Q: The target is a type II toxin-antitoxin system HicB family antitoxin from Pseudomonadota, possibly just one domain of it.

Target sequence: MFDYPVTLTPDDGSVLVTFADVPEAITFGINEEDALSKAVDALETGLSFYVDAGKPLPLASQAATGQKTVRPSALELPRLNAYQALTEQGVK

Starting nanobody, numbered sequentially rather than by an antibody scheme: EVQLLESGGGLVQPGGSLRLSCAASGRTSSKMAIGWFRQAPGKGREFVATILWSGGITYYGDSVKGRFTISRDNSKNTAYLQMNSLRAEDTAVYYCAAEEPVISLVMFEDRVDYWGQGTQVTVSS

A: Every structure and every effect on binding here is a computer prediction, not a measurement.

Q: What does G55R do in the nanobody's CDR2?

A: It ranks higher than the start and becomes the running best. With glycine, the nanobody has no reliable placement on the target. Arginine forms a salt bridge with target D11 and lies against target L16. Its charged tip and long aliphatic stem probably anchor the loop by serving both neighbors.

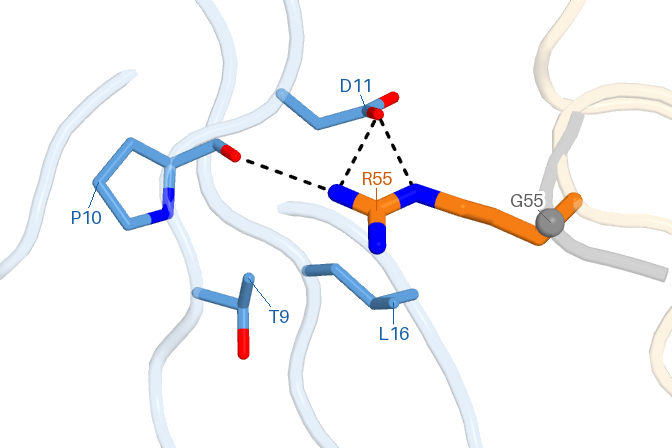
G55R near target T9, P10, D11 and L16, with the old side chain gray, the new one orange and target residues blue. Each close-up shows one of several predicted models, with close polar atoms joined by dashes; only those that persist from model to model count as bonds in the text.

Q: What about L105G, in CDR3?

A: The mutant ranks about level with the running best and is not kept. Leucine's contact with target I26 goes, but the backbone-to-backbone hydrogen bond with target E24 survives. Nearby, binder Y59 trades its bond to E24 for one to the target's P23 backbone, binder S104 reaches target T45, and binder V102 leaves I26. These shifts may offset the missing side chain.

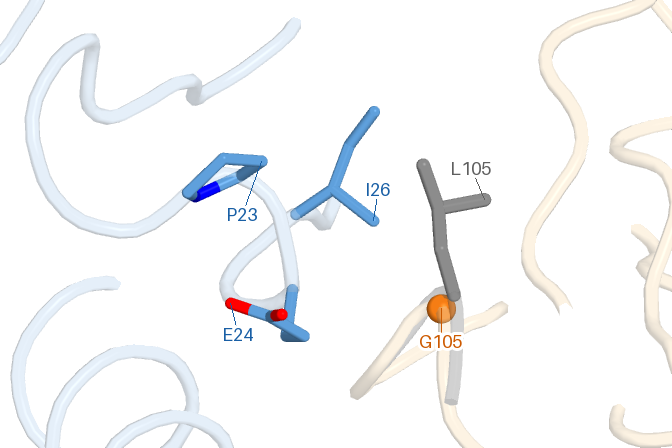
L105G with target P23, E24 and I26.

Q: And K31Y, in CDR1?

A: The ranking hardly moves, so K31 stays. Lysine hydrogen-bonds to target S14 and leans on target F28. Tyrosine touches both without the hydrogen bond, apparently an even exchange.

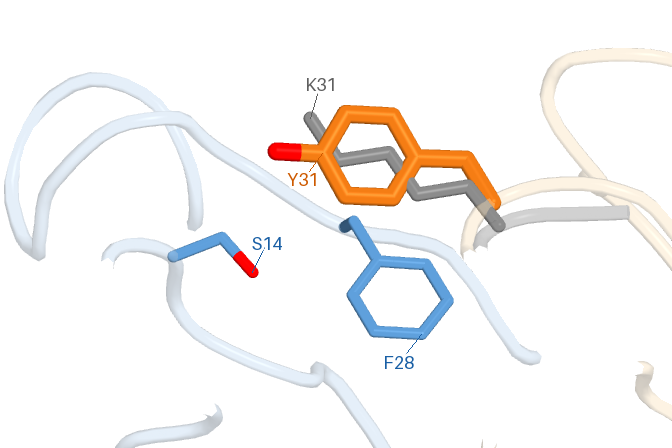
K31Y beside target S14 and F28.

Q: How does L52A+L105P fare?

A: It ranks far lower, with no dependable binding mode. Binder L52, in CDR2, normally rests against target F28, which alanine may be too short to reach. Proline at 105 lacks an amide hydrogen and restricts the backbone, which could upset the pairing with target E24. Either edit, or both, could be responsible.

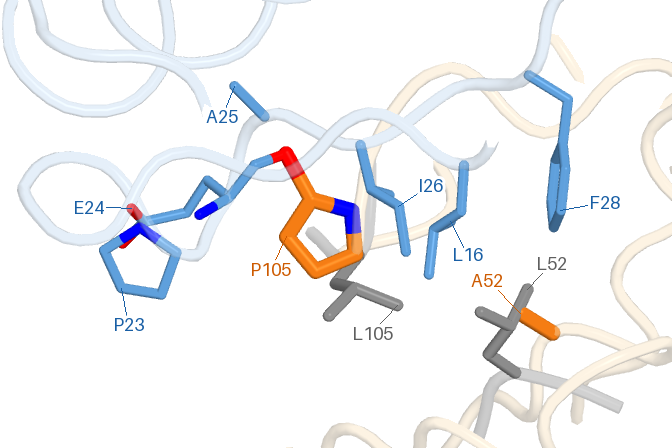
L52A+L105P among target L16, P23, E24, A25, I26 and F28.

Q: What happens with S54D, in CDR2?

A: It roughly ties with the running best and is set aside. Serine only grazes target D11 and F28. Aspartate sits against F28 but brings a negative charge close to D11. Meanwhile, binder I103 gains a backbone hydrogen bond with target I26, and binder R111 meets target T45. The gains and the repulsion may cancel.

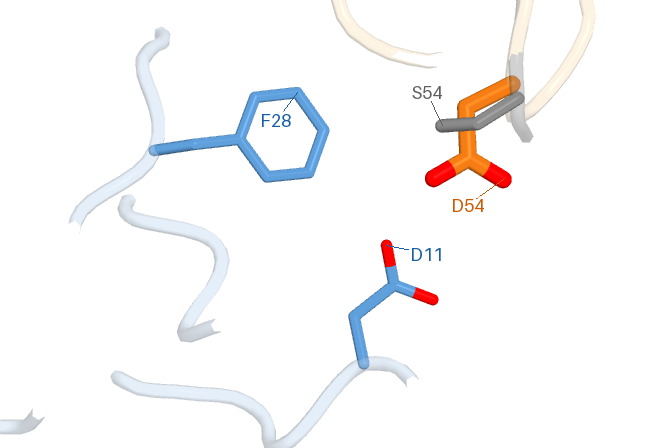
S54D next to target D11 and F28.

Q: What comes of F108V, in CDR3?

A: There is no real change in rank, and F108 remains. Phenylalanine lies against T45 and F49 on a target helix, whereas valine just brushes T45. The contacts don't explain why that loss costs so little.

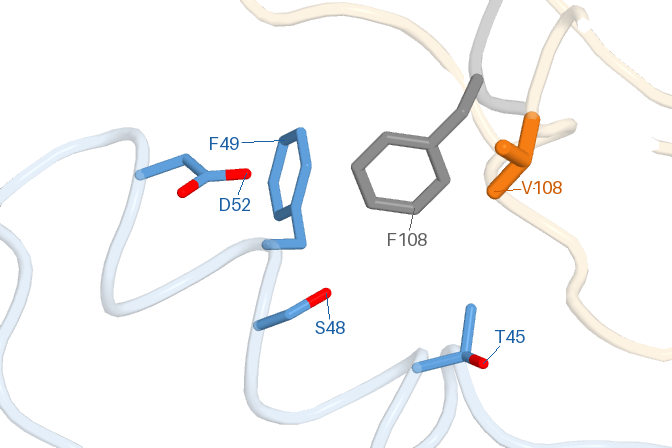
F108V facing target T45, S48, F49 and D52.

Q: Back at binder position 55, what does R55Y do?

A: This mutant ranks lower, and its placement becomes uncertain. Tyrosine could in principle cover target L16, but it cannot replace the salt bridge to target D11. Since neither glycine nor tyrosine gives a settled complex, the positive charge is probably what counts.

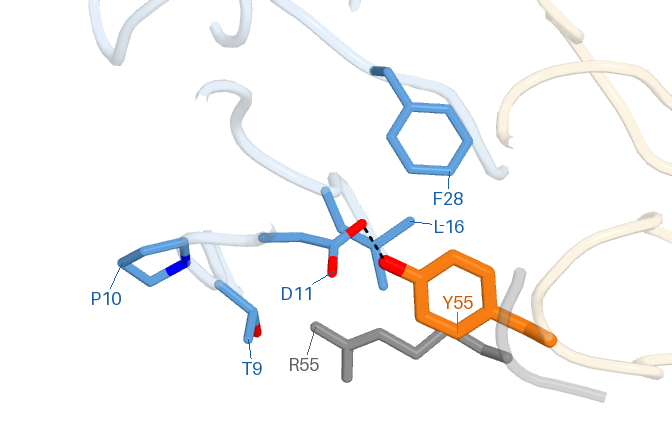
R55Y with target T9, P10, D11, L16 and F28.

Q: How about F108I?

A: It ranks about the same, leaving the running best unchanged. Isoleucine keeps the contact with target F49 but not T45, and binder K31 loses its hydrogen bond to target S14. In this design, an aromatic ring at 108 seems optional.

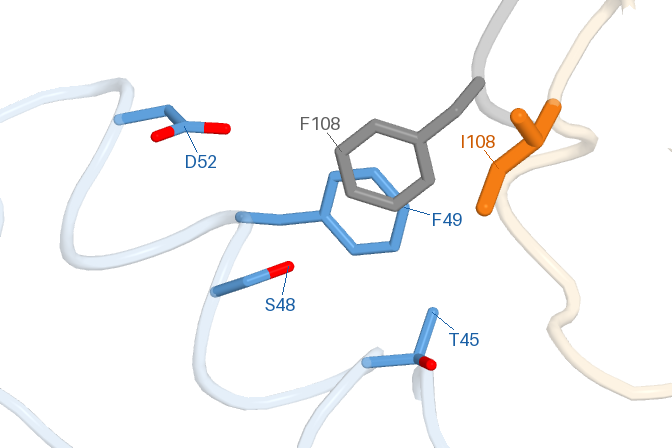
F108I opposite target T45, S48, F49 and D52.

Q: What is the result of I103P, in CDR3?

A: The design ranks lower. Isoleucine nestles against D41 and A42 on the target helix, while the proline mutant has no convincing docked position. Proline offers less reach and constrains the backbone, so it may spoil both that fit and the loop's shape.

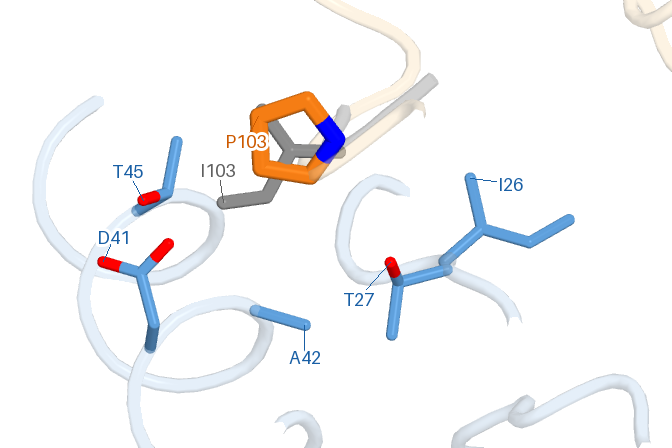
I103P amid target I26, T27, D41, A42 and T45.

Q: And L105N?

A: Asparagine ranks lower than leucine. The backbone bond to target E24 and the contact with target I26 give way to an unresolved complex. Glycine is tolerated here, so losing leucine's bulk is unlikely to be the whole reason. A polar amide may be costly to bury beside the hydrophobic I26.

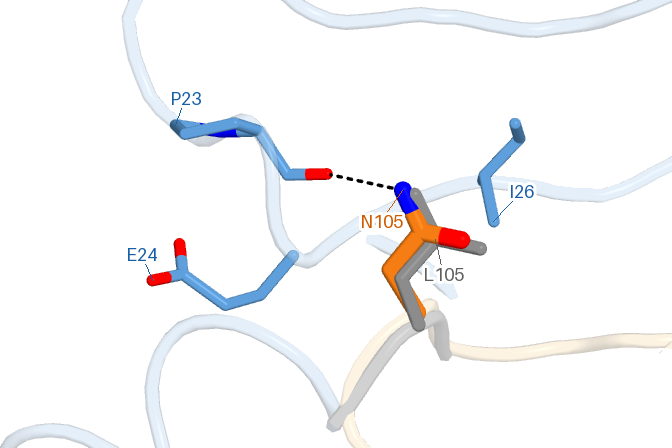
L105N near target P23, E24 and I26.

Q: Where does L52K+S54T land?

A: Far lower than the running best, and without a trustworthy placement. Lysine puts a charge where leucine meets target F28, and threonine adds a branch where serine skims target D11 and F28. Burying the charge is a plausible problem, but the two edits' effects cannot be separated.

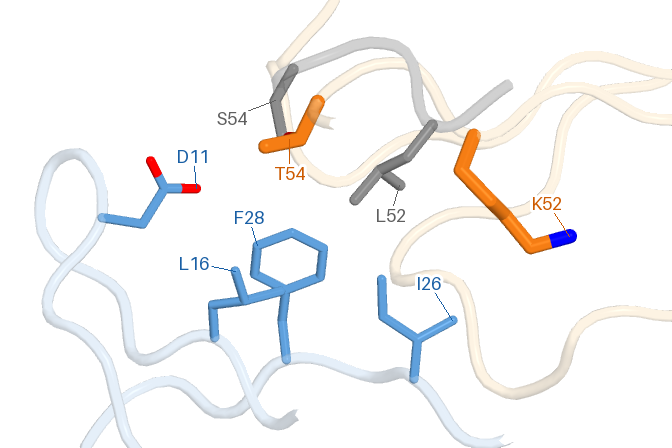
L52K+S54T with target D11, L16, I26 and F28.

Q: What does S104K do in CDR3?

A: It ranks far lower. Serine hydrogen-bonds to the backbone of target E24, and with lysine no clear binding mode emerges. A positive charge might look attractive near a glutamate, but the long side chain probably does not fit where the small serine sits.

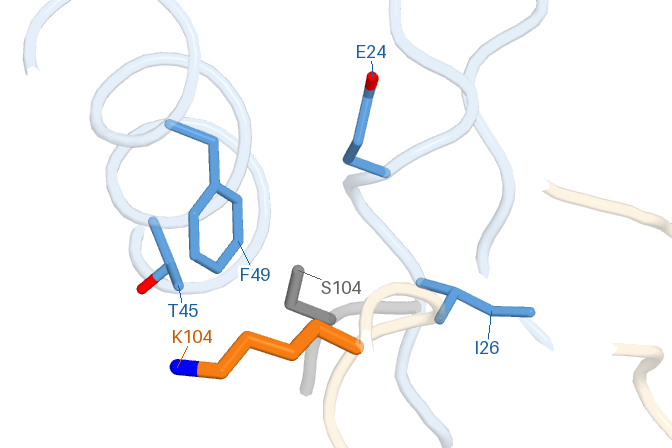
S104K among target E24, I26, T45 and F49.

Q: What about W53L+V106R, in CDR2 and CDR3?

A: The pair ranks far higher, and both edits join G55R in the running best. Neither tryptophan nor leucine at 53 touches the target consistently. Arginine at 106 lies against target E24 and F49, as valine does, while binder S104 loses its bond to the E24 backbone. A positive charge may suit the acidic E24, although no salt bridge appears, and leucine may affect CDR2 indirectly. Neither edit can take the credit alone.

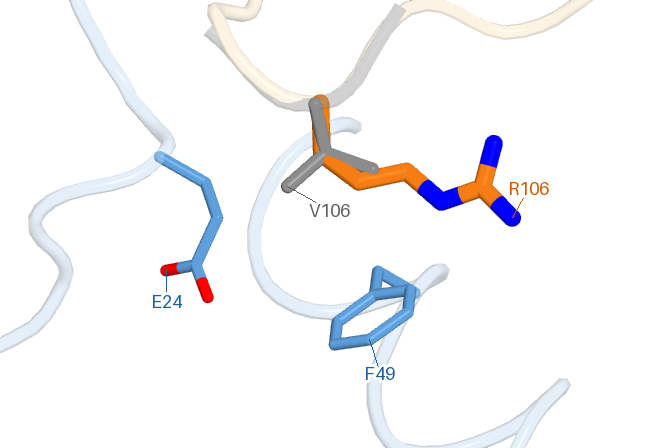
V106R beside target E24 and F49.

Q: From there, what does R106D do?

A: The mutant ranks far lower, so arginine stays. Aspartate still touches target E24 and F49, but it sets a negative charge next to E24, and binder Y59 loses its hydrogen bond to that residue. Repulsion is the likely cause, though this doesn't show how much arginine adds over valine.

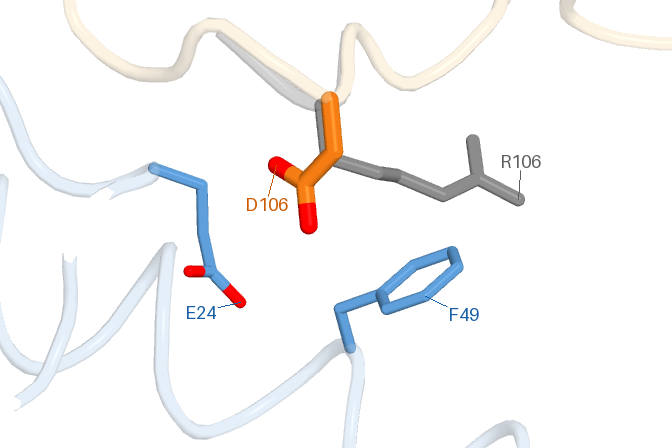
R106D against target E24 and F49.

Q: How does V102I fare, in CDR3?

A: It ranks higher and is carried into the running best. Both residues rest on target I26 and F28 and make a backbone hydrogen bond to target T27. Binder S104 regains its bond to the target's E24 backbone, while binder L52 gives up a contact with I26. Isoleucine's extra carbon may fill this hydrophobic spot better while keeping the branched shape that suits an extended backbone.

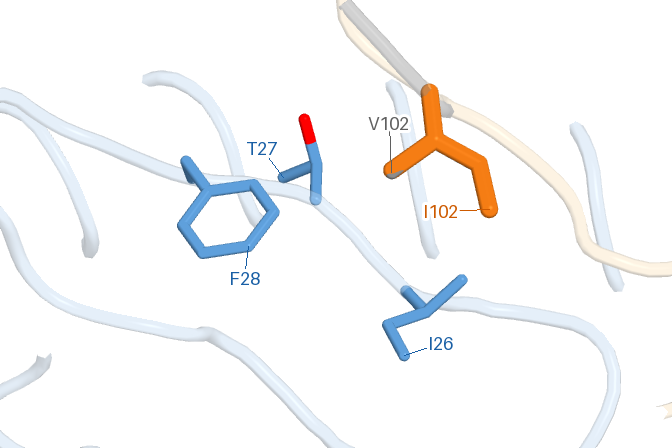
V102I with target I26, T27 and F28.

Q: And F108L?

A: Leucine ranks lower and is dropped. It keeps the contact with target F49 but loses T45, while binder S104 picks up F49. Valine and isoleucine also give up contact here without a penalty, so the lost contact alone doesn't explain the result. Leucine's shape may matter, or the edits added since then.

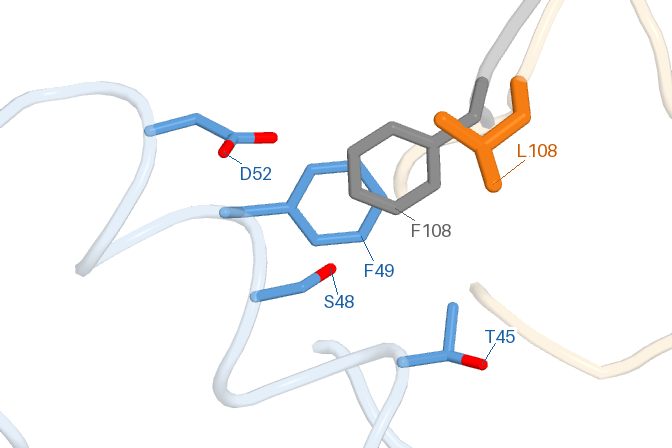
F108L by target T45, S48, F49 and D52.

Q: Which design is best overall?

A: The one carrying W53L+G55R+V102I+V106R. It ranks far higher than the start, and its predicted interface is moderately confident.

Final sequence: EVQLLESGGGLVQPGGSLRLSCAASGRTSSKMAIGWFRQAPGKGREFVATILLSRGITYYGDSVKGRFTISRDNSKNTAYLQMNSLRAEDTAVYYCAAEEPIISLRMFEDRVDYWGQGTQVTVSS

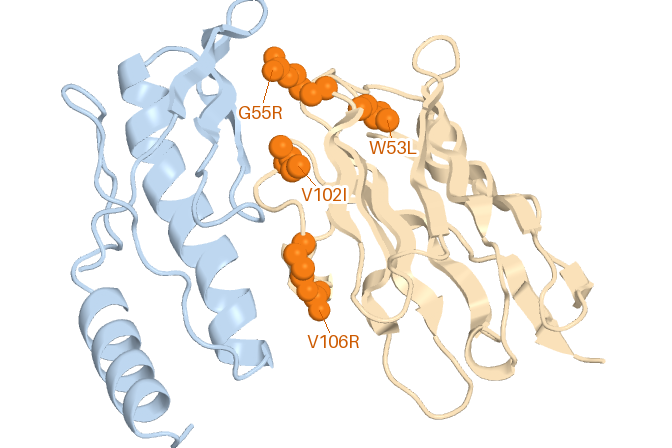
The whole final complex, with the target pale blue, the binder pale orange and side chains that differ from the start as orange spheres.

Q: What does this target want from a binder?

A: The predictions favor a CDR3 that follows target residues 24 to 28, with backbone hydrogen bonds from binder 102 to T27 and from binder 105 to E24. Isoleucine is preferred to valine at 102, against the target's hydrophobic I26 and F28. The neighboring binder positions favor isoleucine at 103, a small serine at 104, and leucine or glycine at 105. Binder L52 also covers F28, and F108 meets target T45 and F49, though valine and isoleucine pass at 108 in an earlier design.

Around that core, the predictions favor positive charge near the target's acidic residues: binder R55 at D11, and R106 beside E24, whose gain comes together with L53. The final model also has salt bridges from binder R111 to target D41 and from framework D62 to target K55, plus a hydrogen bond from binder Y59 to E24, none probed by an edit at those positions.

The binder edits to avoid are tyrosine or glycine at 55, proline at 103, lysine at 104, asparagine at 105, aspartate at 106 and leucine at 108, along with the pairs L52A+L105P and L52K+S54T.